The target is the putative phage tail tube protein gp19 from Geotalea.

Target sequence: MDGEMPFPQFRYLVESHGIFAGFSQVTLDQEDLSLHDREKLKLQTANLVLSSGMLTFGTDLYKWLCSVKPQTIERRTISITLHNDTHQKIAAWQVSSAFPVKVRGLQLKSSGHEVVIELIEVEHRGIELIEQL

Starting minibinder sequence: SKKEKEERYEEAERGWYMLQSILGGFLEELKNAKSPEELKKVNKKYRKILKDFMEKVNKKGAFQADVNLDYNLEELEEMHEFLKKQ

Folding the sequences together gives this model.
Amino acid sequence: MDGEMPFPQFRYLVESHGIFAGFSQVTLDQEDLSLHDREKLKLQTANLVLSSGMLTFGTDLYKWLCSVKPQTIERRTISITLHNDTHQKIAAWQVSSAFPVKVRGLQLKSSGHEVVIELIEVEHRGIELIEQL
Amino acid sequence: SKKEKEERYEEAERGWYMLQSILGGFLEELKNAKSPEELKKVNKKYRKILKDFMEKVNKKGAFQADVNLDYNLEELEEMHEFLKKQ
């Protein structure tokens, strides 16, 4: 429980372009992401499912929502890290060419700092295990 | 096919873009509201806009969304105060 952990109640931290989110569960083909070794990951084409999550924006939620650009948005790389019960990083992945295709249960919290999400489903062009302890 | 996957990506991207735009408009109008009555009107307006949007995109299938803007007045006032500080 370090003050540096933005989402201590979530085992998975997800980052893309300075946006951070925590999720309690990340699955690939209905199995927890952490159970896929490098070779299993190479064969996966299933969508990535991130569940029971929260995004937090310090002062940037408003800017992010109002800064939508009209030009084509390039596919995004997503970084995912897994933390143990003492909040230490134990694995990391990089998801290539991701884009979200489903959002369920999205709600802006009235505090203005958080977005709650039941589920996001993401298409991708590959997932690479970067680090494992 | 590659062409079908690219078209689905573009449609999903447009869905995300539109959702972001709707939520941004909601927050902008909440920030600029001048009374509790205006806060409620903004929320009602955007609940309808969002409902219509979700019905449209969910029917097409490339992007699916379920987004909740059900707030009571206390929550709207809290959001307003936060947005004024931004």

All structures here are computational predictions, and every outcome comes from scoring their interfaces, not from measurement.

Trp16Phe + Leu27Phe + Phe82Gln in the starting binder is predicted to be severely damaging. Phe27 meets target Leu61 but loses leucine's contacts with Tyr62 and Leu108, and Gln82 only grazes target His113, where an aromatic ring lay before. Phe16 keeps the tryptophan's partners, so the other two replacements are the likelier causes. The starting sequence remains the working design.

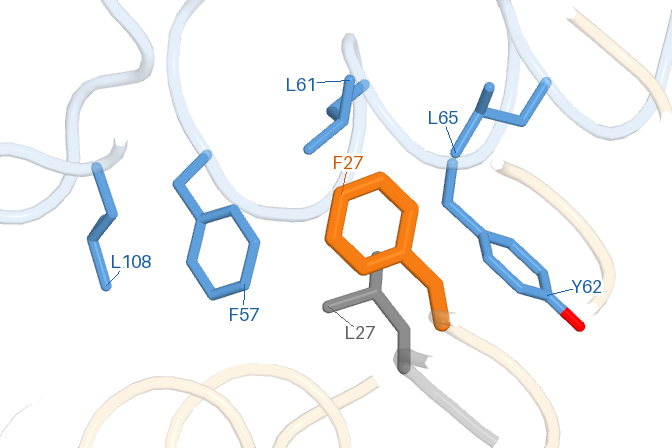
Leu27Phe near target Leu61, Tyr62, Leu65 and Leu108, with the old side chain gray, the new one orange and target residues blue. Dashes in these pictures mark polar contacts in a single prediction; only those that persist from model to model count as bonds in the text.

Leu23Asn + Gln64Tyr is computed to be highly unfavorable. The binder cannot be placed reliably, so there are no new contacts to read. Leu23 had rested against target Leu65 and Leu108, a nonpolar setting that may suit an amide poorly, though Tyr64 could also contribute.

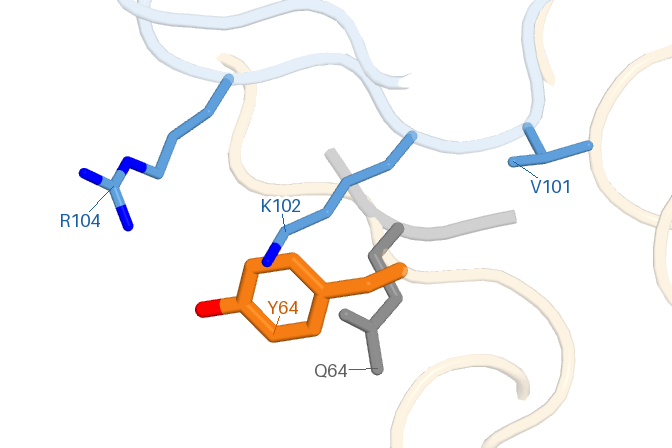
Gln64Tyr beside target Val101, Lys102 and Arg104.

Tyr9Val + Phe63Asp + Asp66Phe is far inferior by the score. Asp63 forms salt bridges with target Lys102 and Arg104, but gives up the ring's packing against Val101 and Val103. Phe66 loses a backbone hydrogen bond to target Val103, and Val9 falls short of target Arg75. The new charge pairs apparently cannot offset the lost packing and strand pairing.

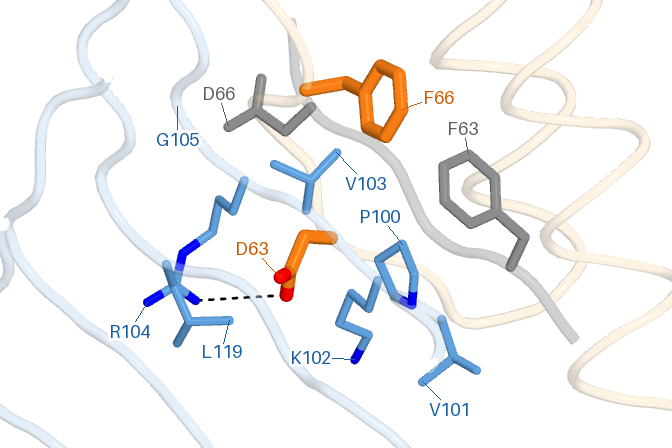
Phe63Asp + Asp66Phe along target Pro100 to Gly105.

Tyr17Glu + Glu78Thr is predicted to bind more weakly. Glu17 still meets target Pro70 but leaves Lys69, despite their opposite charges. The shorter Thr78 touches target Ser110 without the glutamate's hydrogen bond. Either loss could matter.

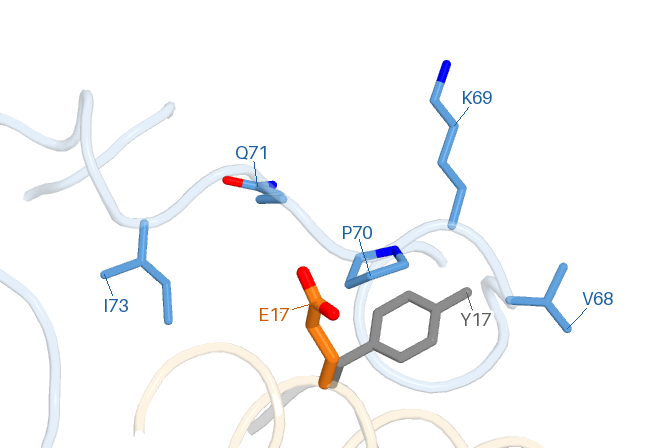
Tyr17Glu near target Lys69, Pro70 and Ile73.

Trp16Tyr + Asn68Glu + Glu75Asp is computed to be unfavorable. The smaller Tyr16 keeps target Pro100 but loses Val103. Binder positions 66 and 68 both lose their backbone hydrogen bonds to target Leu106, suggesting that the end of the strand frays. Asp75 stays against target Ser110.

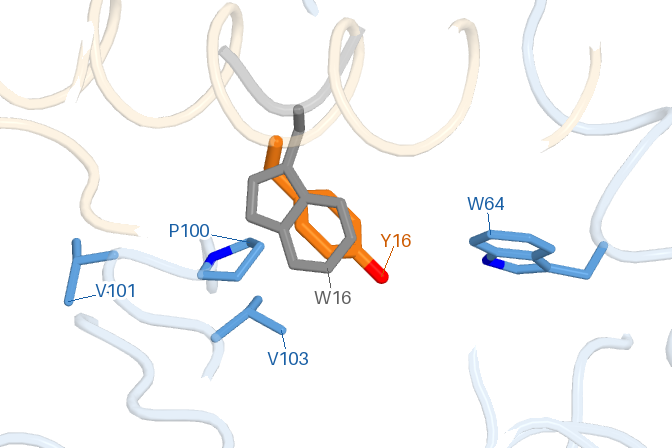
Trp16Tyr with target Trp64, Pro100 and Val103.

Gln20Tyr + Leu27Ala + Glu78Gln is predicted to bind much more weakly. Alanine is too short to replace Leu27 against target Tyr62, Leu65 and Leu108. Tyr20 merely brushes target Trp64, and Gln78 lacks the hydrogen bond to target Ser110. Contact thins at every replaced site, so no single cause stands out.

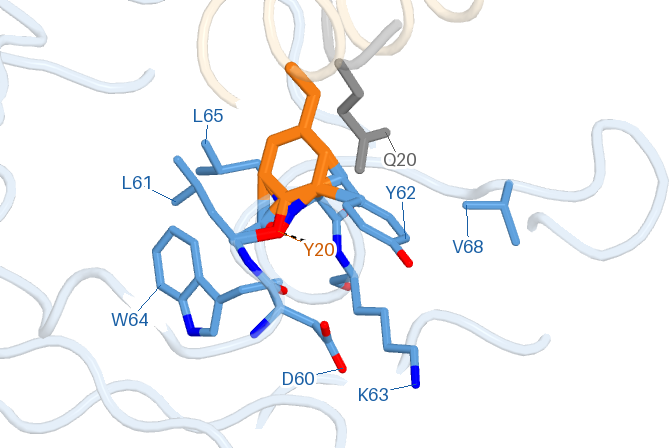
Gln20Tyr near target Trp64, Leu65 and Val68.

Glu13Met + Asn68Lys is predicted to be advantageous and becomes the working design. Where Glu13 touched only target Ile73, Met13 also reaches Phe99 and Pro100, a hydrophobic patch that plausibly prefers a flexible, uncharged side chain. Nearby, binder Tyr9 gains a hydrogen bond to the backbone of target Glu74. Lys68 preserves the backbone pairing with target Leu106. The contacts point toward Met13, but its effect is not isolated.

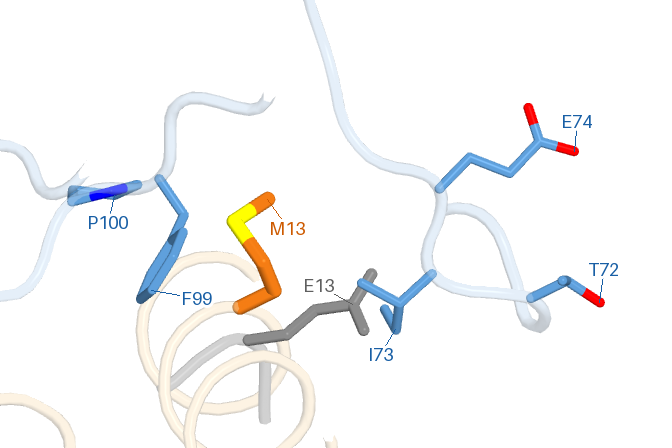
Glu13Met among target Ile73, Phe99 and Pro100.

Lys40Glu + Gln64Glu is far inferior by the score. Position 40 has no persistent target contact, while Glu64 keeps its backbone bonds to target Val101 and Val103 and adds a salt bridge with Lys102. These local contacts do not explain the drop. Farther off, binder Met13 loses target Pro100, and binder Gln20 loses target Trp64 and Lys69.

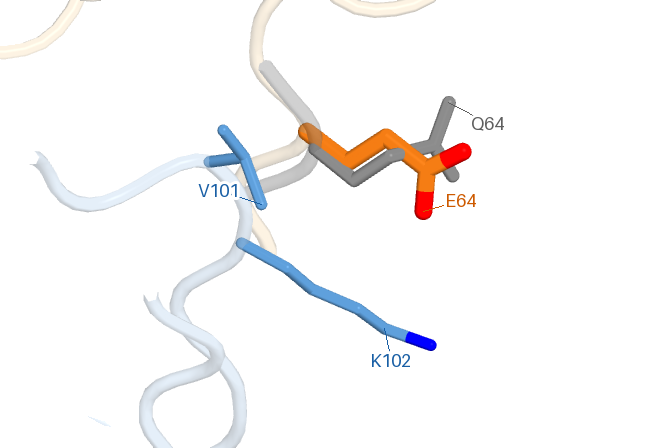
Gln64Glu beside target Val101 and Lys102.

Gln20Ile + Lys31Arg is predicted to be damaging. Ile20 keeps target Trp64 and Leu65 and adds Val68, but a hydrocarbon side chain cannot make glutamine's hydrogen bond to Lys69. Arg31 lies on target Tyr62 as the lysine did. The cost may also lie along the first helix, where binder Met13 and Trp16 lose target Pro100 and Val103, respectively.

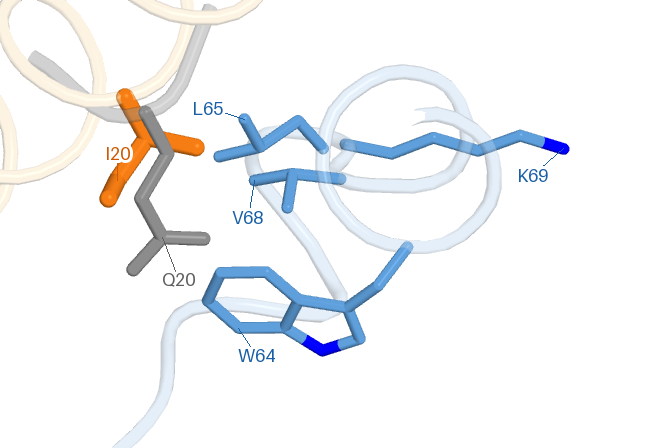
Gln20Ile with target Trp64, Leu65, Val68 and Lys69.

Tyr9Asp + Gln64Lys + Gln86Leu is predicted to bind more tightly, and all three replacements enter the working design. Asp9 trades much of the tyrosine's packing for a salt bridge with target Arg75, although it sits near the like charge of Glu123. That target glutamate now pairs with binder Lys5. Lys64 retains the strand's backbone bonds. Leu86 settles against target Gly58 and Tyr62, where glutamine had no lasting contact, and may anchor the binder's C-terminus. The gain cannot be divided among the three.

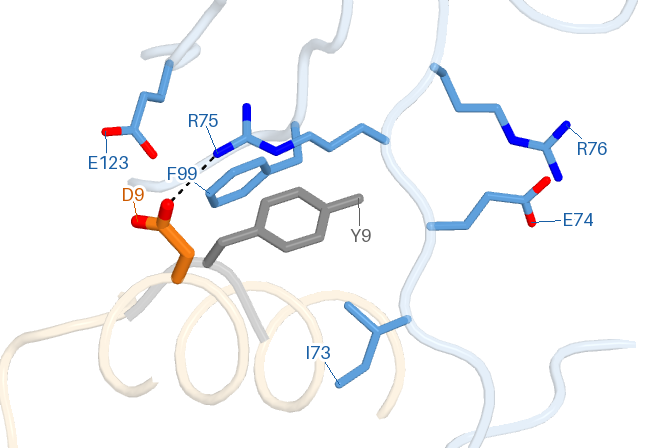
Tyr9Asp near target Arg75, Phe99 and Glu123.

Ile49Lys + Tyr71Leu is predicted to be tolerated, with no clear change, and is not kept. Position 49 stays out of the interface. Leu71 gives up the tyrosine's hydrogen bond to the backbone of target Leu108, while binder Leu69 gains contact with that residue, perhaps in compensation.

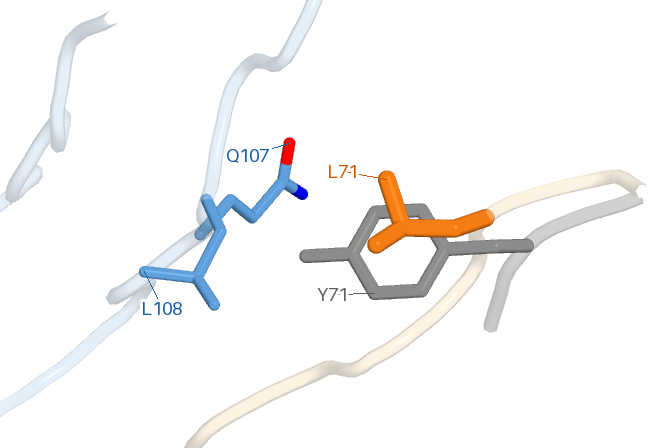
Tyr71Leu beside target Gln107 and Leu108.

Lys5Arg + Ala12Glu + Met79Glu is computed to be highly unfavorable. No dependable binding arrangement emerges. Ala12 had lain against target Phe99, and Met79 against target Leu108 and Ser110, so the cost of partly burying new carboxylates is a plausible cause. Arg5 conserves the charge that had paired with target Glu123.

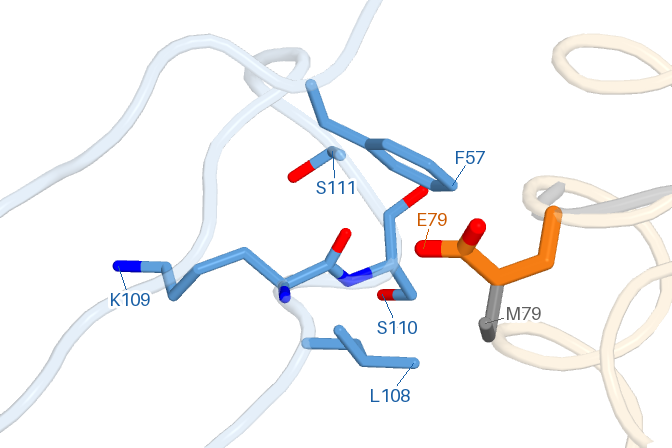
Met79Glu laid onto the earlier design's pose, near target Phe57, Leu108 and Ser110.

Lys40Glu + Ile49Lys is about level by the score, and the working design is unchanged. Both positions lie in the second helix and engage the target neither before nor after. Since Lys40Glu is tolerated here, Gln64Glu is the likelier cause of the earlier drop, although the background differs.

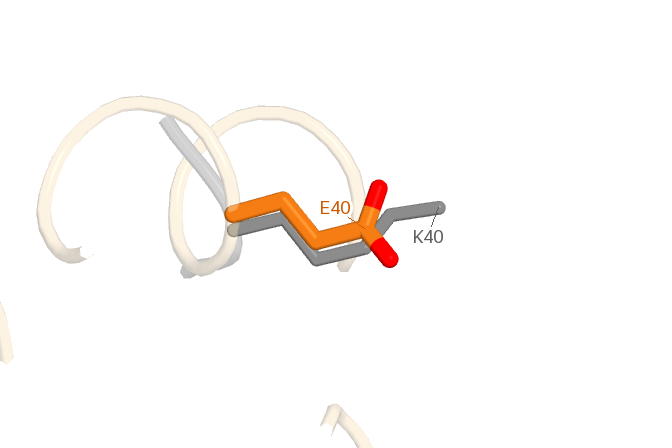
Lys40Glu, with no target residue close enough to be drawn.

Leu23Glu + Phe63Ile + Lys64Arg is predicted to be severely damaging. The model finds no trustworthy placement for the binder. Leu23 had only skimmed target Leu106, whereas Phe63 had covered target Pro100, Val101 and Val103. Both designs with a polar residue at 23 lose a reliable placement, hinting that leucine supports the fold or the interface, though neither tests it alone.

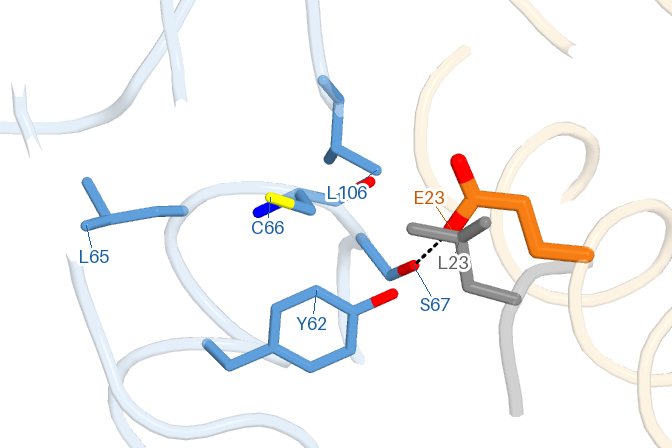
Leu23Glu near target Tyr62, Leu65 and Leu106.

Ala12Lys + Gln20Leu is computed to be roughly neutral and is not carried forward. Lys12 keeps target Phe99, reaches Val101 and forms a salt bridge with Glu123, but binder Lys5 loses its own bridge to that glutamate, so one pair may simply replace another. Leu20 adds target Val68 to Trp64 and Leu65 without evident benefit.

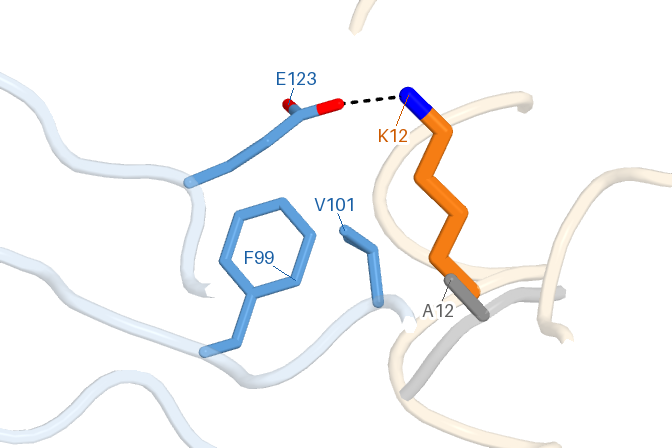
Ala12Lys with target Phe99, Val101 and Glu123.

Val42Ile + Tyr71Leu is superior by the score and becomes the working design. Ile42, in the second helix, makes no lasting target contact, and Leu71 only grazes target Leu108 and Ser110. The gains appear in the first helix, where binder Tyr17 reaches target Trp64 and Glu74 and binder Met18 meets target Pro70. Tyr71Leu was neutral alongside Ile49Lys, so Ile42 may adjust the binder's internal packing, but the contacts at the replaced sites do not explain the result.

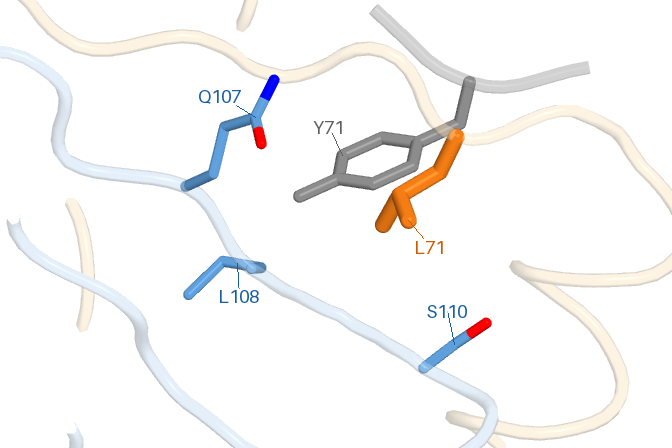
Tyr71Leu near target Gln107, Leu108 and Ser110.

Gly24Tyr + Phe82Glu is predicted to bind much more weakly. Tyr24 reaches target Tyr62, Cys66 and Lys69, yet binder Tyr17 loses target Trp64 and Glu74, as though a bulky ring in place of glycine displaces the helix. Glu82 forms a hydrogen bond to target His113 but sacrifices aromatic packing with Phe57. Both replacements may contribute.

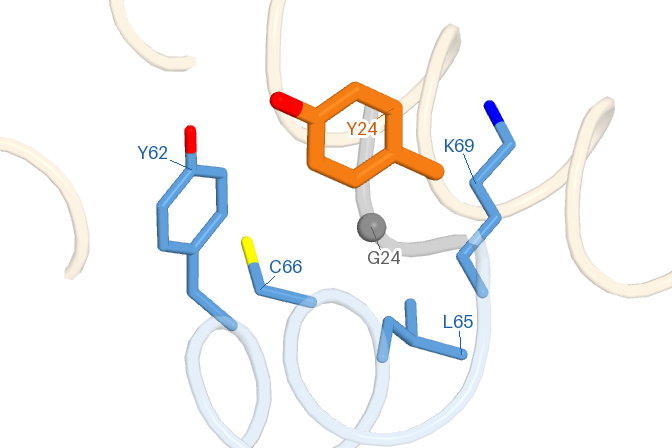
Gly24Tyr among target Tyr62, Leu65, Cys66 and Lys69.

Tyr17Ala + Phe63Val is computed to be strongly unfavorable. Tyr17 had spanned target Trp64, Val68, Thr72 and Glu74, with a hydrogen bond to the Glu74 backbone, whereas alanine touches only target Ile73. Val63 hardly reaches target Val101 and abandons Pro100 and Val103. Removing both rings probably leaves these surfaces poorly covered.

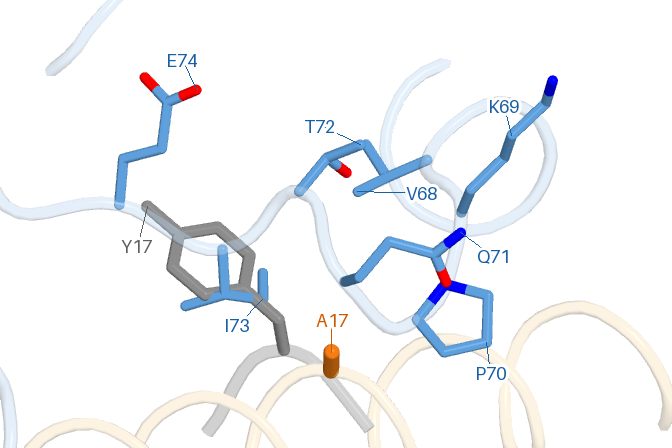
Tyr17Ala beside the target loop from Val68 to Glu74.

Asp66Glu + Val67Ile + Glu75Ala is inferior by the score. Ile67 and Ala75 keep their contacts with target Leu106 and Ser110, respectively. Glu66 retains backbone pairing with target Val103 and Gly105, but loses it with Leu106, along with aspartate's additional hydrogen bond to the Gly105 backbone. The longer side chain may fit this strand less well.

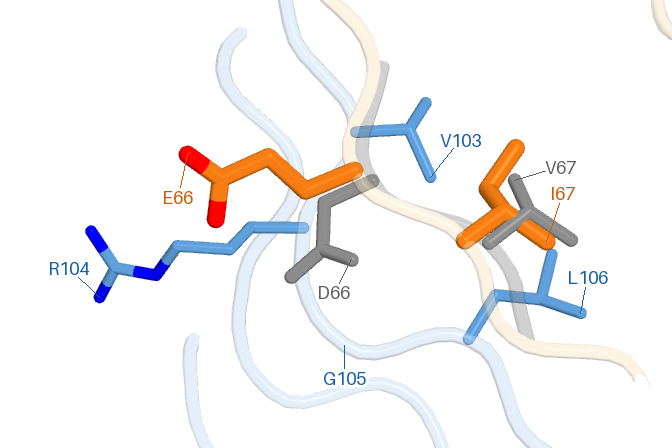
Asp66Glu + Val67Ile along target Val103 to Leu106.

The best design overall carries Tyr9Asp + Glu13Met + Val42Ile + Gln64Lys + Asn68Lys + Tyr71Leu + Gln86Leu. It is far superior to the start by the score, and its interface is predicted with confidence.

Final sequence: SKKEKEERDEEAMRGWYMLQSILGGFLEELKNAKSPEELKKINKKYRKILKDFMEKVNKKGAFKADVKLDLNLEELEEMHEFLKKL

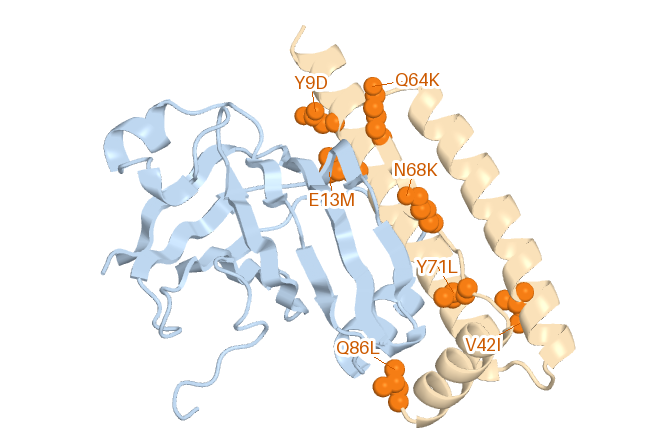
The whole final complex, with the target pale blue, the binder pale orange and the side chains that differ from the start as orange spheres.

The predictions favor a binder that pairs a short strand with target Val101 to Leu106 and surrounds it with hydrophobic packing. Because the replacements come in groups, preferences at single positions remain inferences. Binder positions 64, 66 and 68 supply the backbone hydrogen bonds, with lysine accepted at 64 and 68 and the short aspartate preferred at 66. Just before the strand, an aromatic Phe63 covers target Pro100, Val101 and Val103.

In the binder's first helix, the favored side chains are a flexible, nonpolar Met13 against target Ile73 and Phe99, large aromatics at 16 and 17, leucines at 23 and 27, and glycine at 24. Binder Lys5 and Asp9 complement target Glu123 and Arg75. Toward the C-terminus, hydrophobic Met79, Phe82 and Leu86 cover the region around target Phe57 and Tyr62, while binder Glu78 forms a hydrogen bond to target Ser110. Away from the interface, binder positions 40 and 49 tolerate changes of charge, and isoleucine at 42 may help indirectly.

The predictions disfavor designs that shrink the binder's aromatic anchors at 16, 17 and 63, put polar or acidic residues at 23, 79 or 82, add bulk at 24, or place glutamate at 64. A new salt bridge alone is a poor guide to predicted binding, especially when it comes at the cost of hydrophobic packing or backbone pairing.